# Designing a minibinder for the tyrosine-protein kinase PtkA

The target is PtkA from Coriobacteriia: MARAKAVLFDNDGTLVDTAELLLKTFRYATRAVLNREFTDEQLMRGVGIPLADQMYDFTDDPVEAEELLRVYRAYNKTIHDEMISVFPGIPELLLALERAGIRLGVVTSKRHDVCQHGLEICGIADRFEFVVGSDDCSEHKPKPGPVLYGCELLGIDPSEAVYVGDSPYDILAGRAAGVRTLGVTWGVFSRRQIAEAAEPTFWAHDAAEAARILGVS

The starting minibinder: RLRAILERLADPGLPNADYWELASEIEELPPEEQVEVLMRSPAAAVYFKAYDPARYRALLRELGDEDPEAAERLKRKVREERERRRREGQ

Computed backbone of the complex, before any changes:
């Protein structure tokens, strides 16, 4: 099989290690707005879908959901830059893909500007032709729309792309879009959690393995 | 396609992957039939909520406008089913 012409990446848990940031921010917001304690699992259950939708894991009241979102975003800003980092090997992987002439994009459930900023802080933003954020597409993962839009921006058929992600939502969205999927095990979700929803085309346990699978090492 | 969906949901051994497929099929039904499926199958409702949270909330709001007690029952069933599946690793 010919090498993929493009690789699309999720952000959180795939490119950028945000787990501690997200957990701390969810815990702060739920305590501040709802005066409630949630387990780590409860706080992180919806990671991978748009943040506004995740707020409804904690309340049915749209007024409370909006306040949670506002407080979350305000607090997140104060700790974001100090708490994120790129996963080991990711800069090397992206460089190898670029040198091989493989086009790169990000498809994330995070807002465009927040994702872009995080990529800039991590020093990898210039590797990507675009970010498709939650505010760039009316459809959201696990639906295929965001991945299909990424392919449209590249002007390629989905069969020519690989979507790389660490969540069930990524693999479901990629499969529904008709792209090959690379499930990574270094992020928020375990291999088992991903596989229970949908088996990806490939697995990688670190960036070096991902490079080998994608044919650039 | 309501009947076919309900028949598949009657299978106690239905794999998690099938619930994701059914979520998209359920969304293609008329809204009243979507509600009927979600009320009959808490498992389908758990996956449908994860599949399209905004659509789930819209259905729940409309149900609540007409029958607040039914809306509360649906919310409770979904919460309980999600907890059951977490405990059992499903």
């Amino acid at each position: 099989m010919a090498r993929a012409k493009a690789v699309l990446f999720d952000n959180d848990g795939t490119l950028v290690d945000t787990a501690e940031l997200l957990l701390k921010t969810f815990r702060y917001a739920t305590r501040a707005v709802l005066n409630r304690e949630f387990t780590d699992e409860q706080l992180m259950r919806g990671v991978g879908i748009p943040l506004a939708d995740q707020m409804y894991d904690f309340t049915d009241d749209p007024v409370e959901a909006e306040e949670l979102l506002r407080v979350y975003r305000a607090y997140n800003k104060t700790i974001h830059d100090e708490m994120i980092s790129v996963f080991p090997g990711i800069p090397e992987l992206l460089l190898a893909l670029e040198r091989a002439g493989i086009r790169l994009g990000v498809v994330t459930s995070k807002r465009h500007d927040v994702c872009q900023h995080g990529l800039e802080i991590c020093g990898i933003a210039d590797r990507f032709e675009f970010v498709v954020g939650s505010d760039d597409c009316s459809e959201h993962k696990p639906k295929p729309g965001p991945v299909l839009y990424g392919c449209e921006l590249l002007g390629i058929d989905p069969s020519e792309a690989v979507y790389v992600g660490d969540s069930p939502y990524d693999i479901l969205a990629g499969r529904a879009a008709g792209v090959r999927t690379l499930g990574v095990t270094w992020g928020v979700f375990s291999r088992r959690q991903i596989a229970e929803a949908a088996e990806p085309t490939f697995w990688a346990h670190d960036a070096a393995e991902a490079a080998r699978i994608l044919g650039v090492s | 396609r309501l009947r076919a969906i309900l028949e598949r949901l009657a299978d106690p051994g239905l794999p998690n992957a099938d619930y994701w497929e059914l979520a998209s099929e359920i969304e293609e039904l008329p809204p009243e039939e979507q509600v009927e499926v979600l009320m009959r199958s808490p498992a389908a409702a758990v996956y449908f909520k994860a599949y399209d949270p905004a659509r789930y909330r819209a259905l729940l709001r409309e149900l609540g406008d007409e029958d607040p007690e039914a809306a509360e029952r649906l919310k409770r069933k979904v919460r309980e089913e999600r907890e059951r599946r977490r405990r059992e690793g499903q």

All structures and changes in binding described here are predicted, not measured.

## Mutant 1

How does R57L, in the binder's helix 5, compare with the starting design?

It ranks far worse, so the start remains the incumbent. R57 forms a salt bridge with target D53 and lies against target Y56. Leucine is shorter and uncharged, and losing that bridge probably explains why the mutant cannot be reliably placed on the target.

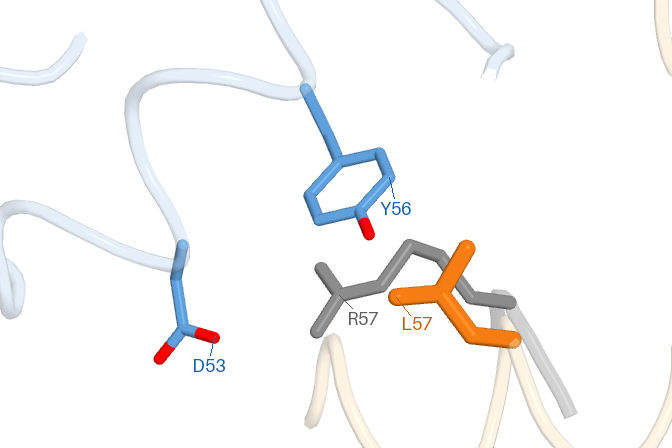
R57L beside target D53 and Y56, with the old side chain gray, the new one orange and target residues blue. In every panel, a dashed line is a polar contact in that particular model; some don't hold up in repeat predictions, and the text doesn't count them.

## Mutant 2

What do A17G and E27Q do together in helix 2?

The mutant ranks worse and is dropped. Glycine, like alanine, only grazes target E196 and A197, while Q27 reduces a salt bridge with target K143 to a hydrogen bond. Either the lost charge or glycine's tendency to loosen helices could be responsible.

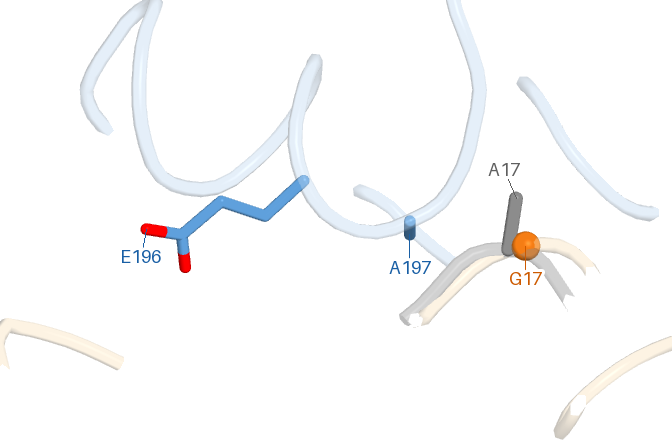
A17G near target E196 and A197.

## Mutant 3

How does W20T in helix 2 fare with G89Y at the end of helix 6?

The pair ranks far worse. W20 rests against target P142, L172 and A197, and G89's backbone hydrogen-bonds to target R192. No dependable complex emerges for the mutant. Threonine is probably too small to cover that hydrophobic patch, though G89Y may contribute.

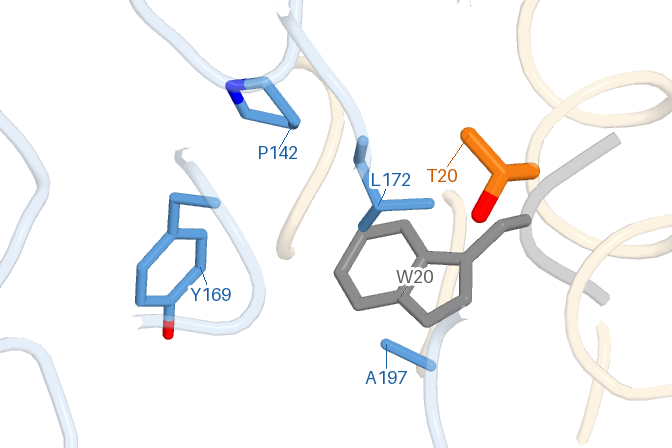
W20T with target P142, Y169, L172 and A197.

## Mutant 4

What follows from Y51L in helix 4 and D52F in the adjoining loop?

The result ranks far worse. Both original residues touch target K143, and D52 also pairs with its charge. The mutant's placement becomes uncertain, plausibly because two hydrophobic side chains offer the lysine no polar partner.

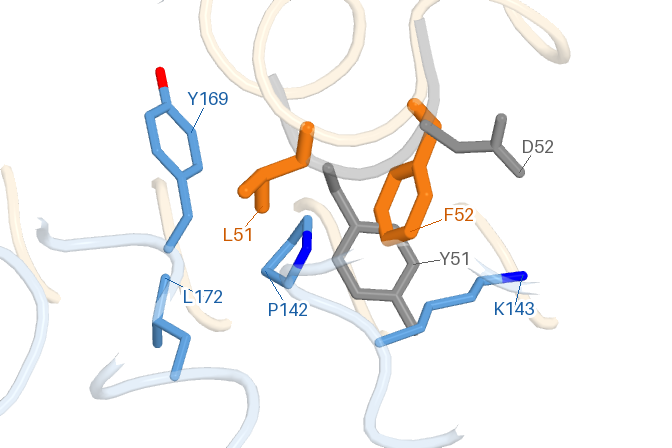
Y51L and D52F with target P142, K143, Y169 and L172.

## Mutant 5

Does L2A in helix 1 change the ranking?

It stays about the same, and the incumbent is retained. Neither leucine nor alanine keeps steady contact with the target, so shortening this side chain appears to cost the interface nothing.

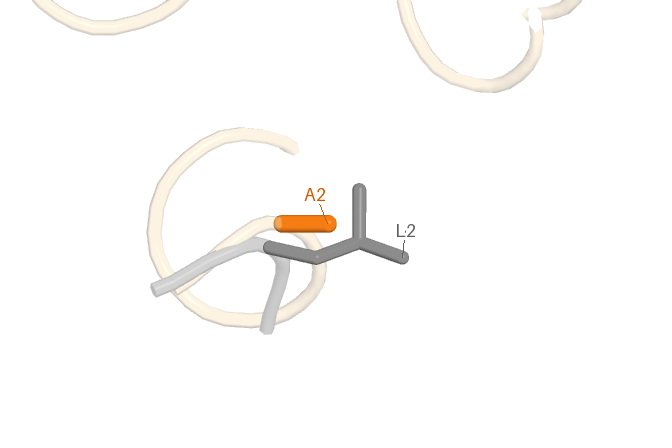
L2A, with no target residue close enough to draw.

## Mutant 6

Where does W20Y combined with Y51S stand?

It ranks far worse, with no trustworthy binding arrangement. Tyrosine offers a smaller, more polar ring to the target patch that W20 covers, and serine removes the ring lying against target K143. Either loss could matter.

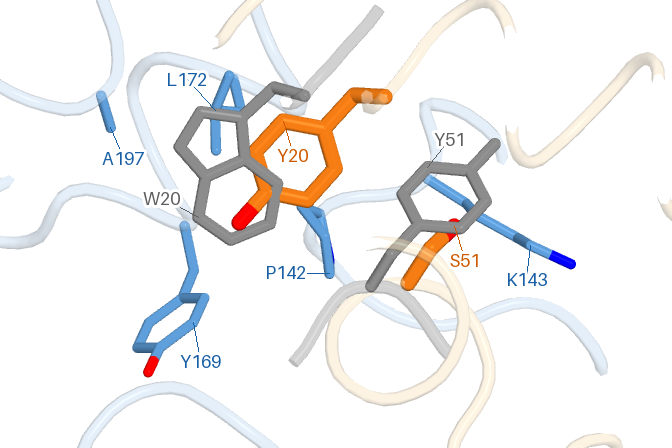
W20Y and Y51S with target P142, K143, Y169, L172 and A197.

## Mutant 7

What if W20Y is paired with E27A?

This mutant also ranks far worse and lacks a reliable placement. Alanine cannot keep the salt bridge to target K143. Tyrosine may be an inadequate substitute for W20, but with a second mutation present each time, that remains an inference.

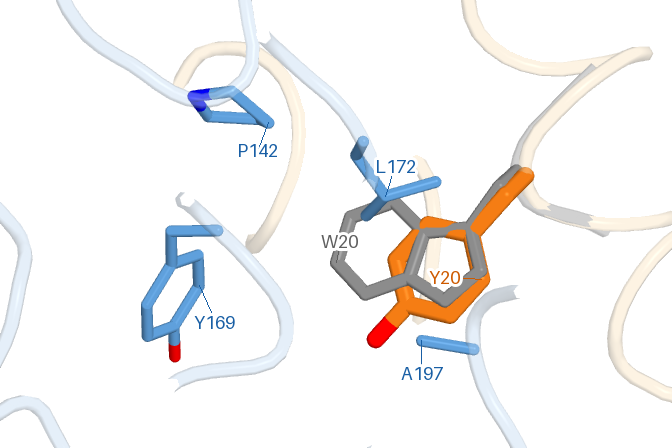
W20Y with target P142, Y169, L172 and A197.

## Mutant 8

What comes of A17Y in helix 2 and R86Y in helix 6?

The pair ranks worse and is discarded. Where alanine only brushes target E196 and A197, Y17 reaches target R175 and A198. Y86 meets target E41 and removes a positive charge near target R45. These seemingly helpful changes do not explain the decline.

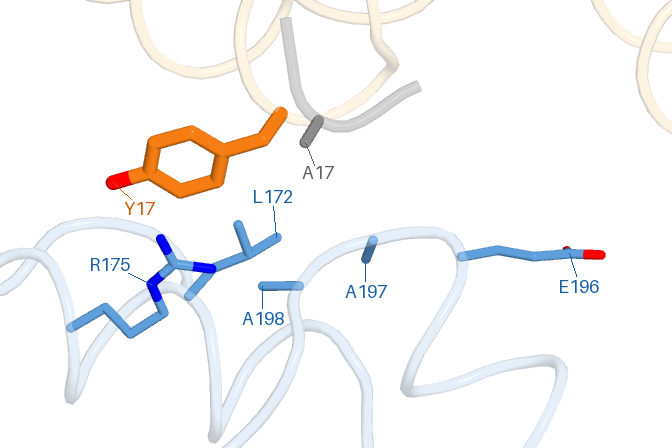
A17Y with target L172, R175, E196, A197 and A198.

## Mutant 9

How does helix 5 respond to P53F and R57Q?

The mutant ranks far worse, and its position on the target is unresolved. Binder P53, which sits against target D53, becomes much bulkier, while glutamine cannot reproduce R57's salt bridge to that aspartate. The missing charge fits the R57L result, although phenylalanine may add to the damage.

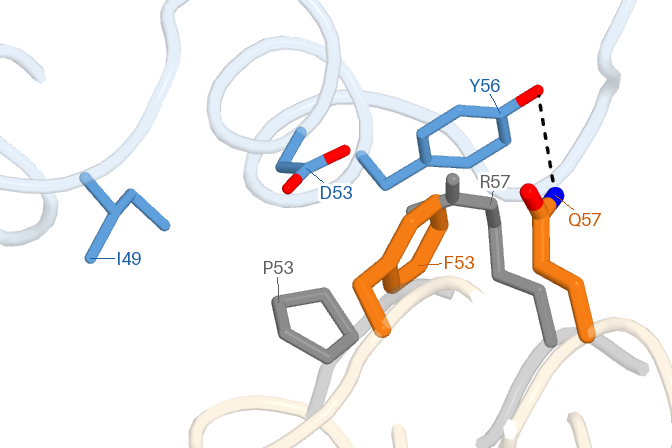
P53F and R57Q with target I49, D53 and Y56.

## Mutant 10

What is the effect of A54V and R57H, both in helix 5?

They rank far worse, yielding no convincing complex. A54 has only marginal contact with target D53. Histidine is shorter than arginine and mostly neutral, so the loss of R57's bridge is again the likelier cause.

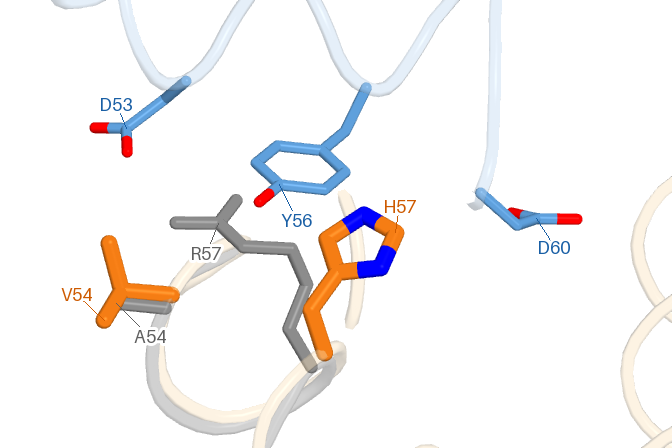
R57H and A54V with target D53, Y56 and D60.

## Mutant 11

How do E27K and Y51R compare with the incumbent?

Together they rank far worse. Target K143 loses an acidic partner and an aromatic neighbor, both replaced by positive side chains. Repulsion is a plausible reason that no reliable arrangement is found.

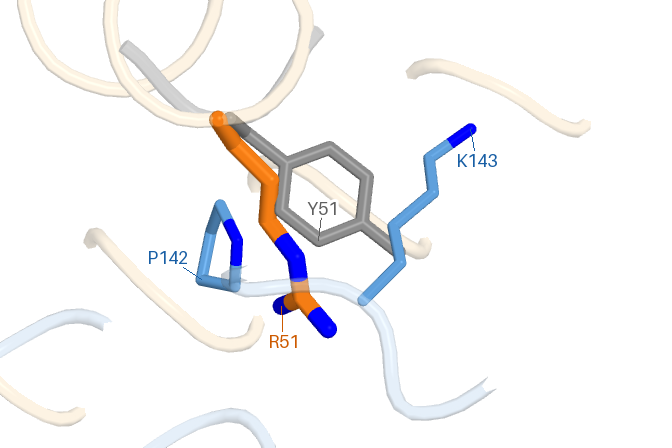
Y51R near target P142 and K143, with the mutant laid onto the earlier design's pose.

## Mutant 12

What happens with N16Y in helix 2 and A54K in helix 5?

The ranking is essentially unchanged, so neither is kept. Glancing contacts become fuller ones: Y16 lies against target E196, and K54 forms a salt bridge with target D53. Added contacts evidently do not guarantee stronger predicted binding.

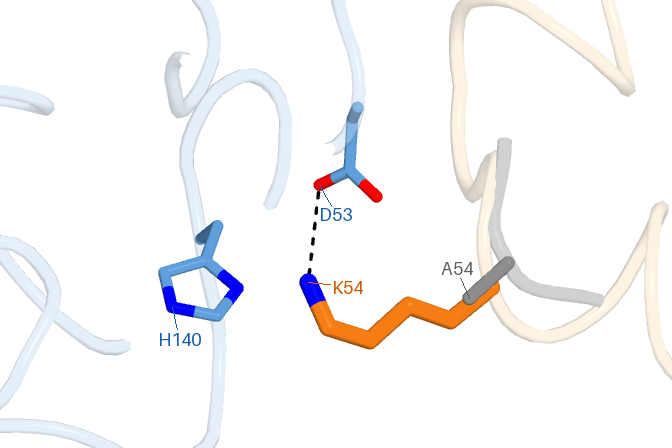
A54K with target D53 and H140.

## Mutant 13

Where do A54Y and G89N place the design?

It ranks worse, and the incumbent stays. Despite its size, Y54 only skims target D53, as alanine does. N89 trades glycine's backbone hydrogen bond to target R192 for faint contacts with target R192 and E196, which may account for the drop.

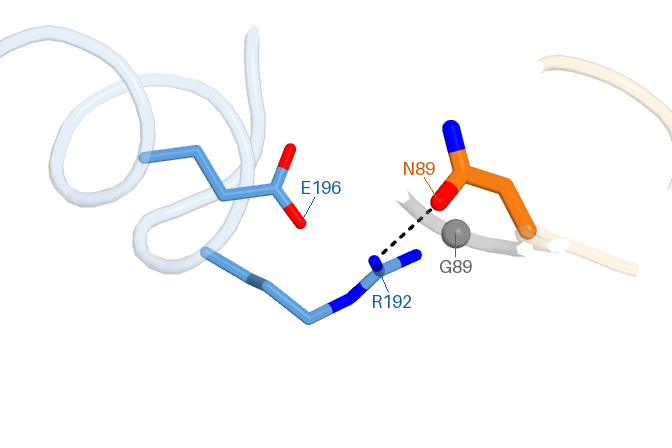
G89N near target R192 and E196.

## Mutant 14

What results from E27D in helix 2 and R82Q in helix 6?

This mutant ranks better and becomes the incumbent. The shorter D27 preserves the salt bridge to target K143. Q82 has no steady target contact, but removes a positive charge beside target R45. Relieved repulsion may explain the gain, though neither mutation is tested alone. Binder K75 also stops nestling against target D60.

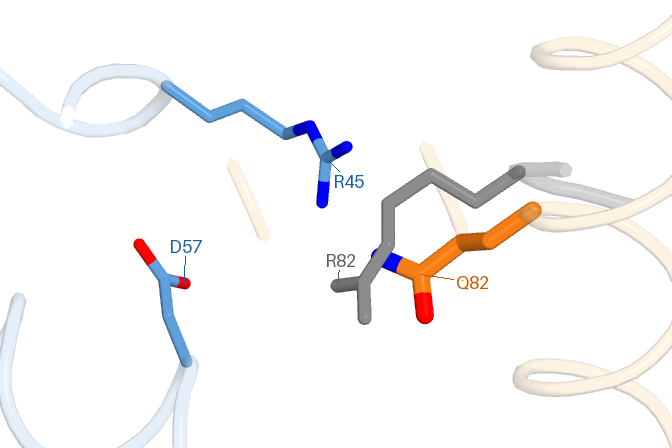
R82Q with target R45 and D57.

## Mutant 15

How do N16D in helix 2 and E66R in helix 5 affect the new incumbent?

The design ranks better, and both mutations are carried forward. D16 touches target E196, as N16 does in the incumbent, but brings like charges together. Position 66 has no steady target contact before or after. Binder K75 regains its packing with target D60, yet the contacts offer no clear explanation.

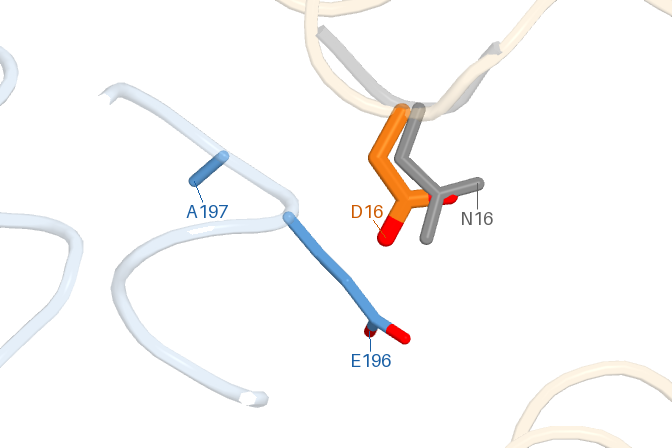
N16D beside target E196 and A197.

## Mutant 16

What does reversing a helix 6 charge with R86D do?

It ranks better and takes over as the incumbent. R86 touches target E41 but sits near the like-charged target R45, whereas D86 forms a salt bridge with R45. Turning repulsion into attraction probably drives the gain. Binder Q82 now also meets R45, and binder K49 gains a hydrogen bond to the backbone of target Y56.

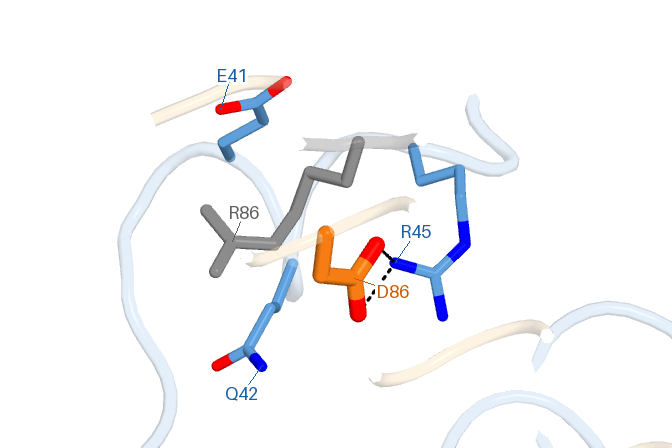
R86D with target E41, Q42 and R45.

## What the target wants

The best design carries N16D, E27D, E66R, R82Q and R86D, and ranks far better than the start, with a confidently predicted interface: RLRAILERLADPGLPDADYWELASEIDELPPEEQVEVLMRSPAAAVYFKAYDPARYRALLRELGDRDPEAAERLKRKVREEQERRDREGQ

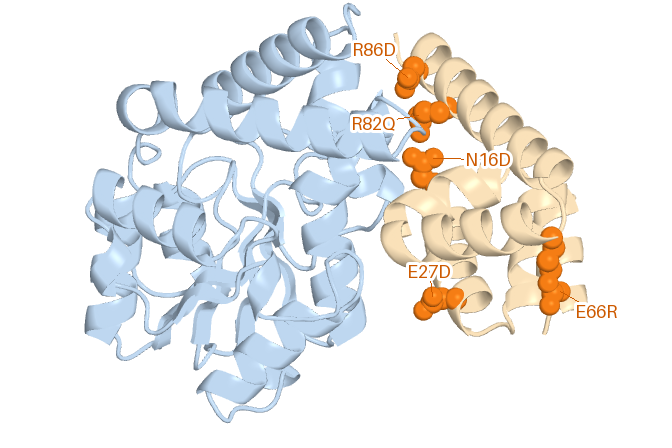
The final complex, with the target pale blue, the binder pale orange and side chains that differ from the start as orange spheres.

The predictions favor a large aromatic residue, tryptophan, at binder position 20, covering target P142, Y169, L172 and A197. Around target K143, they favor acids at binder positions 27 and 52 with tyrosine at 51, although that evidence comes from paired mutations.

Two single mutations give the clearest guidance: keep binder R57 against target D53 and Y56, and offer target R45 an acid at binder position 86. Beside that acid, neutral Q82 appears to suit. Supporting contacts come from binder A17 with target E196, binder K49 with target Y56, binder P53 with target D53, and binder K75 and R79 with target D60.

The predictions argue against shrinking binder W20, neutralizing binder R57 or placing positive charges near target K143 and R45. Bulk added at the margins, at binder positions 16, 17 and 54, brings no predicted benefit in the combinations tried.